# Nanobody mutations against a bacterial deaminase-reductase domain protein

The target is a bacterial bifunctional deaminase-reductase C-terminal domain-containing protein from Gammaproteobacteria.

Target sequence: MFGLGKQRLSLSTKECELIDNQISEVLHNVMARLISGDFLVAGGTSVLIKKYEIDSRPLIISICDDGVVDIAGQEKNVESISSLLRKNQ

Starting nanobody, numbered sequentially along the chain: EVQLVESGGGLVQPGGSLRLSCAASGFTILLAIMAWFRQAPGKEREFVAESIARIYTDYGASVVGRFTMSRDDSKNTVYLQMNSLRAEDTAVYYCAAGRLFSDSSGFEYWGQGTLVTVSS

Modelled complex:
Amino acid sequence: MFGLGKQRLSLSTKECELIDNQISEVLHNVMARLISGDFLVAGGTSVLIKKYEIDSRPLIISICDDGVVDIAGQEKNVESISSLLRKNQ
Amino acid sequence: EVQLVESGGGLVQPGGSLRLSCAASGFTILLAIMAWFRQAPGKEREFVAESIARIYTDYGASVVGRFTMSRDDSKNTVYLQMNSLRAEDTAVYYCAAGRLFSDSSGFEYWGQGTLVTVSS
């Protein structure tokens, strides 16, 4: 319930649009559904954040403008998606 | 220096309502995971609500449907609207914050707490 699983990734590219495309492709292949997104700017930092749904459970993806990715959600989903993203690069 | 200051606690009758506030300073809540927890005497700290930016909000099973968490980014403040209060909601309520890009999955910053007492 509280204490969502969370992992941080650094992918091979640092370009946020390419990162978002890679993540979207992986999530499409596992039947995740994009629910909503937002673009946040604070203190010279920008973040693309999106909420997906997998098996009726939320998965939150954040991409910082330095290319760092955070994945939060049900622990088993975070583990499996993180593994797929690491292999796809 | 990061600070979280809760306010709005008090005494209320069962079925009543209260709104708690948590004013943040030293960081922006826009890039934060914000949460409410509570602790009743002799019990473990219990998750109440959490919010990630403006796109994700979740609630503990004991409060879902009665409590609503919200944000006011311009005031750097989060709120907890508590409706249909019950005696078992009596606790000290804590605001907590974690950073989106922290290596930790926990909450790094905690407020001092505000007491809510629900009694006839």

All structures and binding effects described here were computed, and none was measured.

## Round 1: L100V

L100V, in the binder's CDR3, ranked far lower than the starting design, which served as the first baseline. L100 had made a backbone hydrogen bond to target K6, whereas the valine variant could not be placed on the target with confidence. Valine has the same backbone groups but is shorter and branches closer to the main chain, so leucine's shape may have helped position the loop. The mutation was dropped.

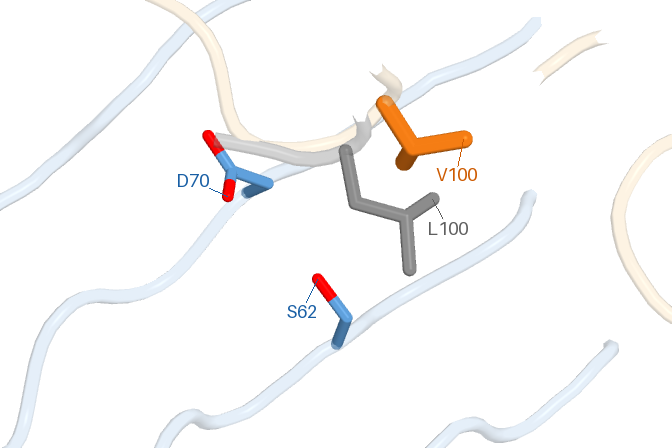
L100V near target S62 and D70, with the old side chain in gray, the new one in orange and target residues in blue. In every panel, a dashed line is a polar contact in that particular model; the text follows the consensus of the predictions, so the two can differ.

## Round 2: F101Y

F101Y, at the next CDR3 position, scored below the baseline. F101 had packed against target V47, S62, C64, V68 and D70 while its backbone hydrogen-bonded to R8 and D70. Tyrosine only grazed R8 and C64. Binder L100 gained a backbone bond to target R8, but S102 lost its bond to K6 and framework residue F37 left target F2. The added hydroxyl probably fitted poorly in this largely nonpolar patch, and phenylalanine stayed.

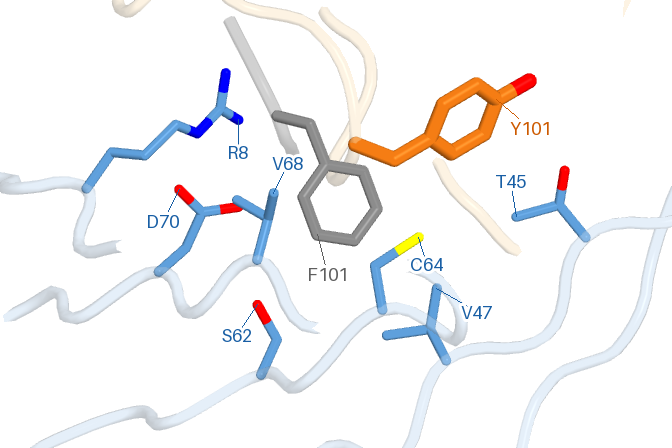
F101Y with target R8, T45, V47, S62, C64, V68 and D70.

## Round 3: F101L

With F101L, predicted affinity was essentially unchanged. Leucine kept the packing on target V47, C64 and D70 and the backbone bond to D70, though it gave up S62, V68 and the bond to R8. Set beside tyrosine, this suggested that a nonpolar side chain mattered more here than an aromatic ring. Leucine offered no advantage and was not adopted.

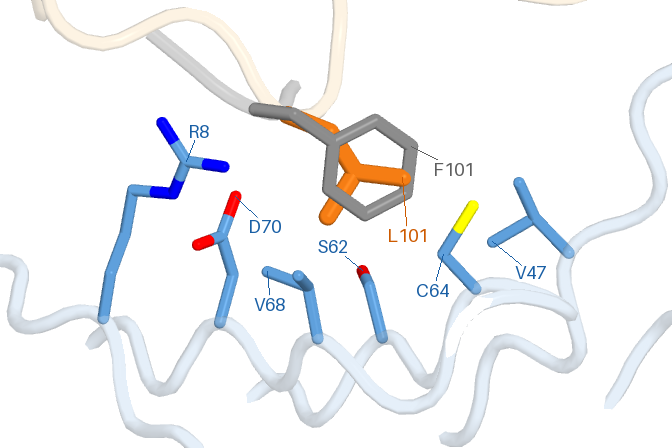
F101L with target R8, V47, S62, C64, V68 and D70.

## Round 4: I33Y

I33Y, in CDR1, gave a predicted gain. Isoleucine had made no lasting contact with the target, while tyrosine packed against K6, D70 and A72 and hydrogen-bonded to D70. Binder E50 also reached target L4 and F101 added I63, although L31 lost L40. The longer side chain appeared to bridge a gap, offering a broad ring for packing and a hydroxyl suited to polar neighbors. The I33Y design became the baseline.

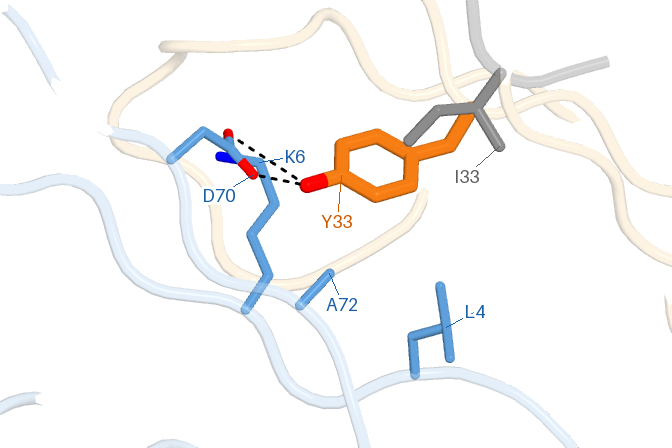
I33Y with target L4, K6, D70 and A72.

## Round 5: G106D

Predicted affinity fell with G106D in CDR3. Neither residue held a steady contact with the target, so the cause was probably indirect. Binder L30 and L31 picked up target L40, but L31 lost T45, Y33 stopped packing on D70, and F101 lost I63. Glycine allows backbone angles that other residues resist, and the loop may have needed that freedom. G106 was retained.

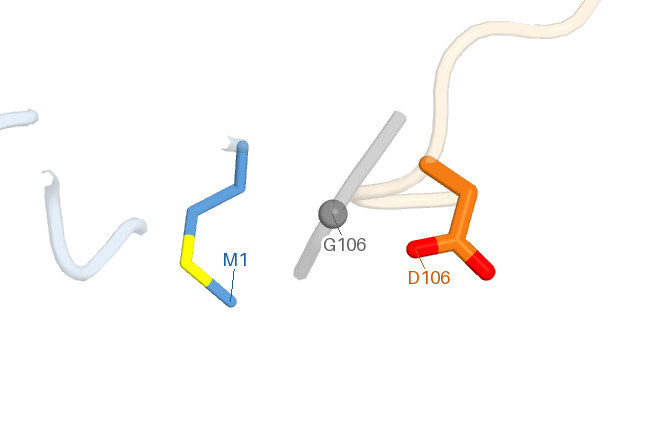
G106D with target M1.

## Round 6: A53G

A53G, in CDR2, scored level with the baseline. Removing the methyl group ended this residue's packing on target L40. Nearby, binder I55 gained contact with target I60 and lost its backbone bond to K51. The alanine contact seemed either minor or offset by that adjustment, and the baseline kept A53.

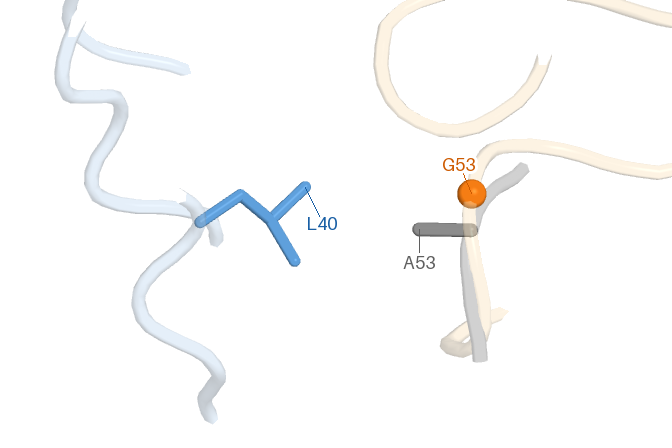
A53G with target L40.

## Round 7: L100R

L100R brought a large predicted loss. In the baseline, binder L100 only brushed target S62 and D70, yet replacing it with arginine left no reliable model of the complex. An acidic neighbor such as D70 might seem to invite a positive charge, but a salt bridge also needs suitable geometry. As with valine, the result pointed to a shape requirement that leucine's light contacts did not reveal. The mutation was discarded.

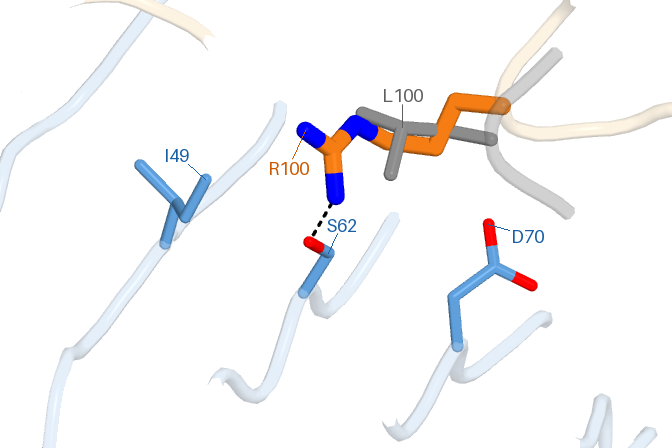
L100R with target I49, S62 and D70.

## Round 8: Y33Q

Y33Q ranked lower than the baseline. Tyrosine's packing on target K6, D70 and A72 and its hydrogen bond to D70 gave way to a glancing contact with M1, and the binder shifted on the target. Binder E50 and I52 moved from target L4 and I60 to M1, while L31 regained L40 and I55 lost its bond to K51. Glutamine can form hydrogen bonds but lacks a rigid, flat ring, which may have helped hold the earlier orientation. Y33 remained.

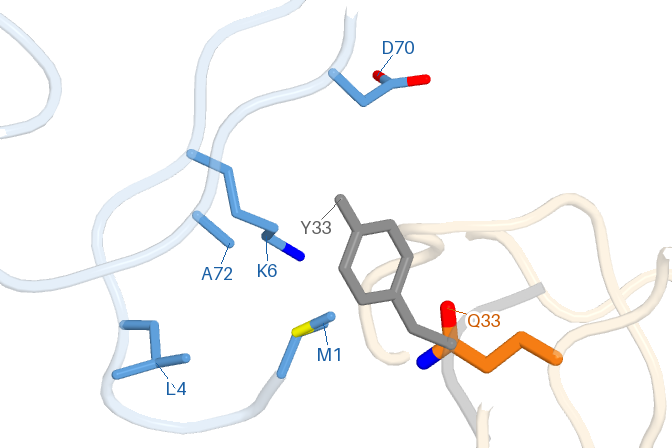
Y33Q with target M1, L4, K6, D70 and A72.

## Round 9: T57E

Predicted affinity rose with T57E in CDR2, although neither threonine nor glutamate made steady contact with the target. The differences lay elsewhere: binder L31 traded target T45 for L40, I52 gained I49, and L100 settled against S62. Meanwhile, Y33 lost its packing on K6 and its hydrogen bond to D70. These mixed changes did not clearly explain the gain, and a longer-range attraction to target lysines was only a possibility. The baseline became I33Y+T57E.

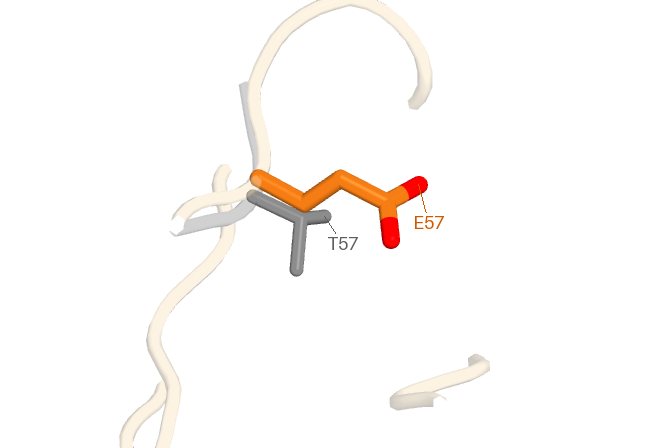
T57E, with no target residue close enough to be drawn.

## Round 10: L100R

On the I33Y+T57E baseline, L100R again ranked far lower. Binder L100 now packed against target S62 and D70, and arginine once more left the binding orientation uncertain. The same outcome in this second background strengthened the inference that a long, charged side chain did not suit the position. Leucine was kept.

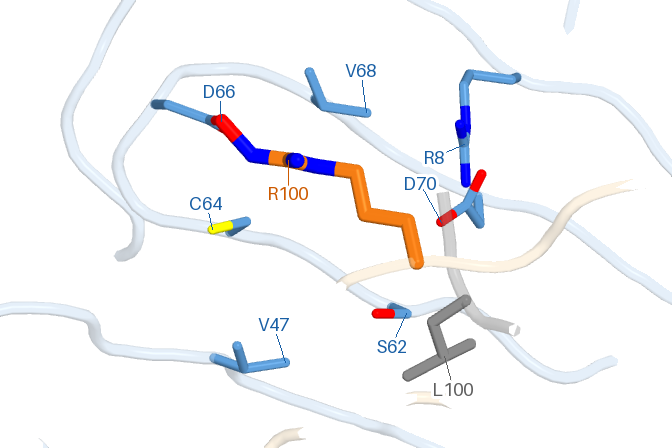
L100R with target R8, V47, S62, C64, D66, V68 and D70.

## Round 11: L100T

L100T also scored far below the baseline. Threonine formed a hydrogen bond to target R8 in place of leucine's packing on S62 and D70. Binder I52 gained target I60, but F101 lost its own backbone bond to R8, Y33 left A72, and A53 left L40. Like valine, threonine is short and branches next to the backbone, which may have unsettled the loop. Its new hydrogen bond did not compensate, and the mutation was rejected.

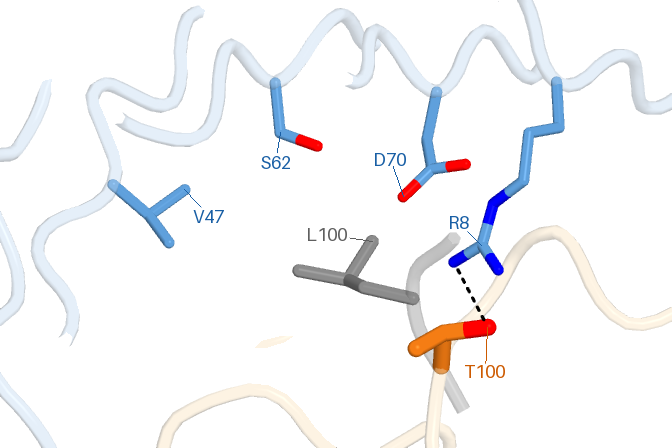
L100T with target R8, V47, S62 and D70.

## Round 12: Y33K

Y33K was expected to hurt binding severely. Binder Y33 had packed on target A72, whereas lysine brought a positive charge close to target K6. Packing was also lost between binder L31 and target L40, I52 and I49, and L100 and S62. Charge repulsion on top of the missing ring would plausibly explain a heavier penalty than glutamine had incurred. Tyrosine stayed in place.

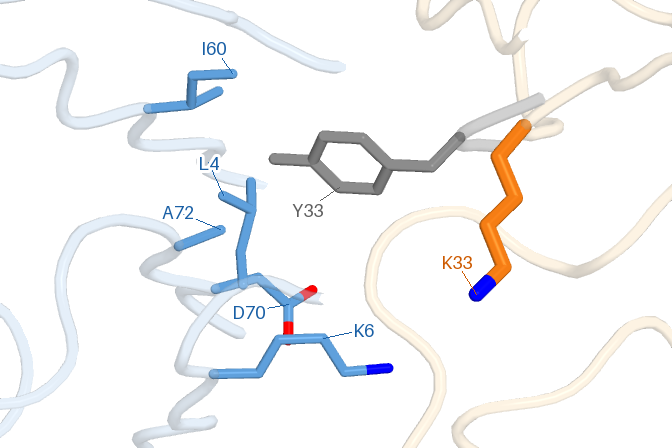
Y33K with target L4, K6, I60, D70 and A72.

## Round 13: G98L

G98L, in CDR3, ranked higher than the baseline. Glycine had made no steady target contact, while leucine packed against K6, and binder I55 recovered its backbone bond to target K51. Lysine carries its charge at the end of a hydrocarbon chain, so a nonpolar side chain can lie along it without meeting repulsion. Leucine probably filled unused space and may also have stiffened the loop. The baseline advanced to I33Y+T57E+G98L.

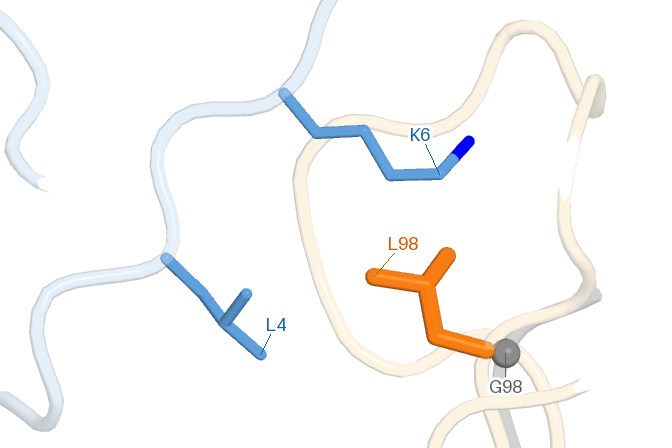
G98L with target L4 and K6.

## Round 14: S104Y

S104Y, further along CDR3, produced neither a predicted gain nor a loss. Serine and tyrosine both just skimmed target K6. The extra bulk found no surface to pack against, suggesting that this position sat at the fringe of the interface. The mutation was not carried forward.

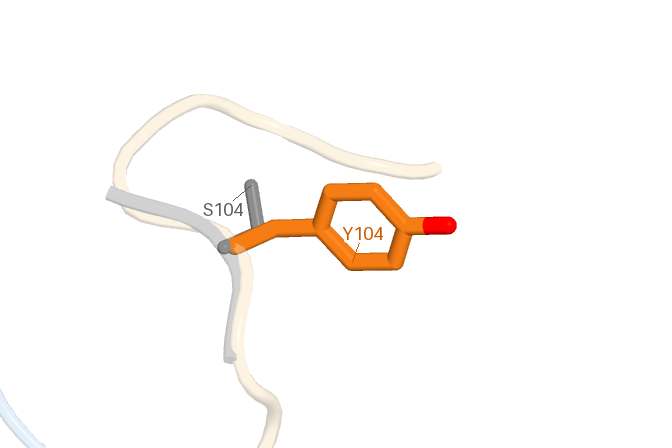
S104Y, with no target residue near enough to appear.

## Round 15: F101D

Predicted affinity fell sharply with F101D. In this baseline, binder F101 packed against target V47, S62, I63, C64, V68, V69 and D70, with backbone bonds to R8 and D70. Aspartate retained only the bond to R8. Binder L100 also lost target D70, and I55 gained S36 but lost its bond to K51. A small carboxylate is costly to remove from water and probably suited neither the nonpolar patch nor the acidic D70 beside it. F101 was retained.

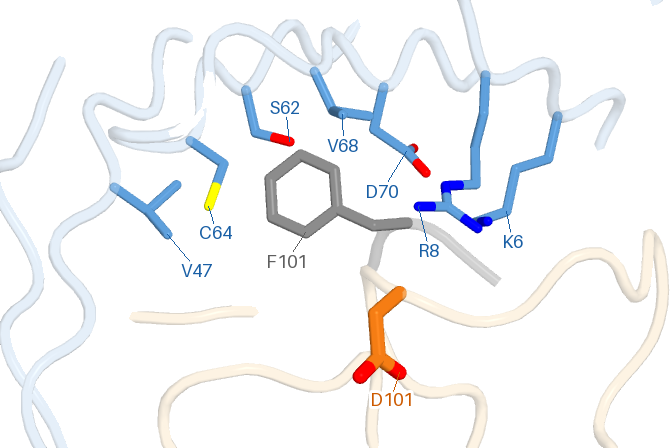
F101D with target K6, R8, V47, S62, C64, V68 and D70.

## Round 16: S105D

S105D, in CDR3, ranked alongside the baseline. Serine had lightly touched target L4 and K6, and aspartate brushed only L4, forming no salt bridge with the lysine. Binder I55 lost its backbone bond to target K51 with no evident cost. Position 105 appeared peripheral, and the baseline kept its serine.

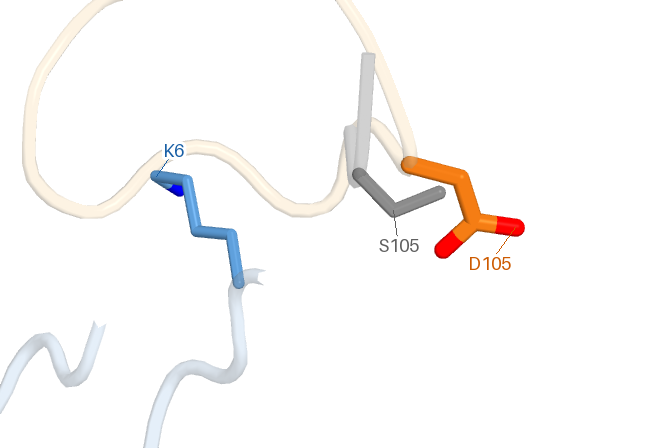
S105D with target K6.

## Round 17: Y56N

Y56N, in CDR2, led to a predicted loss. Tyrosine had packed against target K51, P58 and I60. Asparagine kept K51 and I60 and added a hydrogen bond to K51, but no longer reached P58. Binder I55 lost its bond to target K51, and L100 lost D70. Aromatic rings pack well against proline and the stem of lysine, and a small amide was probably a poor substitute for that surface. Y56 stayed.

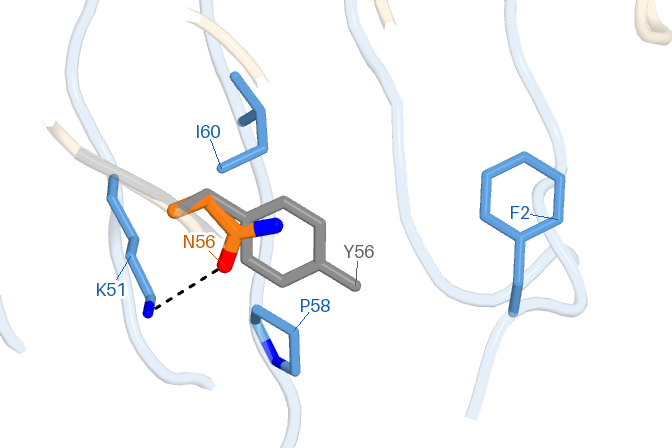
Y56N with target F2, K51, P58 and I60.

## Round 18: F101H

F101H scored far below the baseline. Histidine kept the packing on target C64, V68 and D70 and the backbone bond to D70, but lost V47, S62, I63, V69 and the bond to R8. Binder S102 switched its backbone bond from target K6 to R8. Since leucine had been tolerated, the ring's polarity seemed a likelier cause than its smaller size. The mutation was dropped.

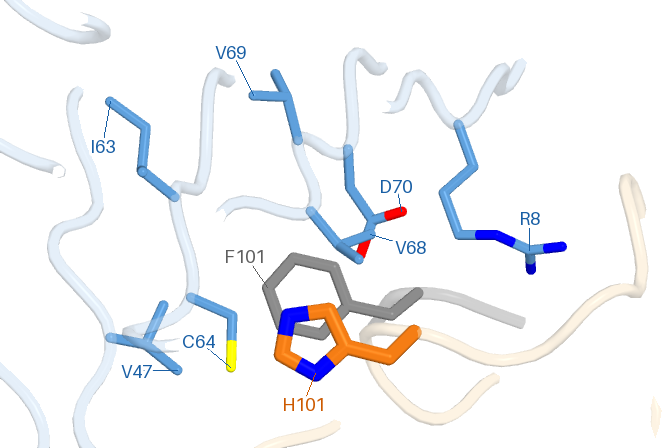
F101H with target R8, V47, I63, C64, V68, V69 and D70.

## The final design

The best design was I33Y+T57E+G98L. It ranked far higher than the starting nanobody, and its interface was predicted with confidence.

Final sequence: EVQLVESGGGLVQPGGSLRLSCAASGFTILLAYMAWFRQAPGKEREFVAESIARIYEDYGASVVGRFTMSRDDSKNTVYLQMNSLRAEDTAVYYCAALRLFSDSSGFEYWGQGTLVTVSS

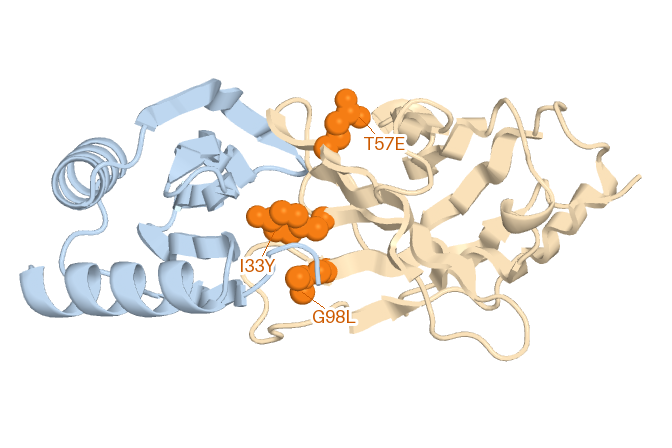
The final complex, with the target in pale blue, the binder in pale orange and the side chains changed from the start as orange spheres.

## What the predictions favor on this target

The predictions favored a CDR3 built around L100 and F101. Position 101 needed a sizeable nonpolar side chain for the patch around target V47, C64 and V68: phenylalanine and leucine were comparable, while tyrosine and especially histidine or aspartate were expected to hurt. Position 100, against target S62 and D70, tolerated none of valine, threonine or arginine in place of leucine. Around this core, the final model showed backbone bonds from binder R99 and S102 to target K6 and from F101 to R8 and D70, plus a salt bridge from binder D103 to R8.

Large, uncharged side chains were favored on either side. Binder L98 covered target K6, Y56 lay against K51, P58 and I60, and Y33 ended up on I60 and A72 without its earlier hydrogen bond. Glutamate was preferred to threonine at binder position 57, for reasons that remained unclear. Other modelled contacts were never tested by mutation, including binder L30 and L31 on target L40, I52 and I55 on I49, the R54 salt bridge to D38, and F37, F47 and E50 on F2.

The mutations at binder positions 53, 104 and 105 made little predicted difference. The predictions argued against aspartate at 106, a positive charge at 33 beside target K6, and trading the packing of L100, F101, Y33 or Y56 for a polar side chain, even one that formed a new hydrogen bond.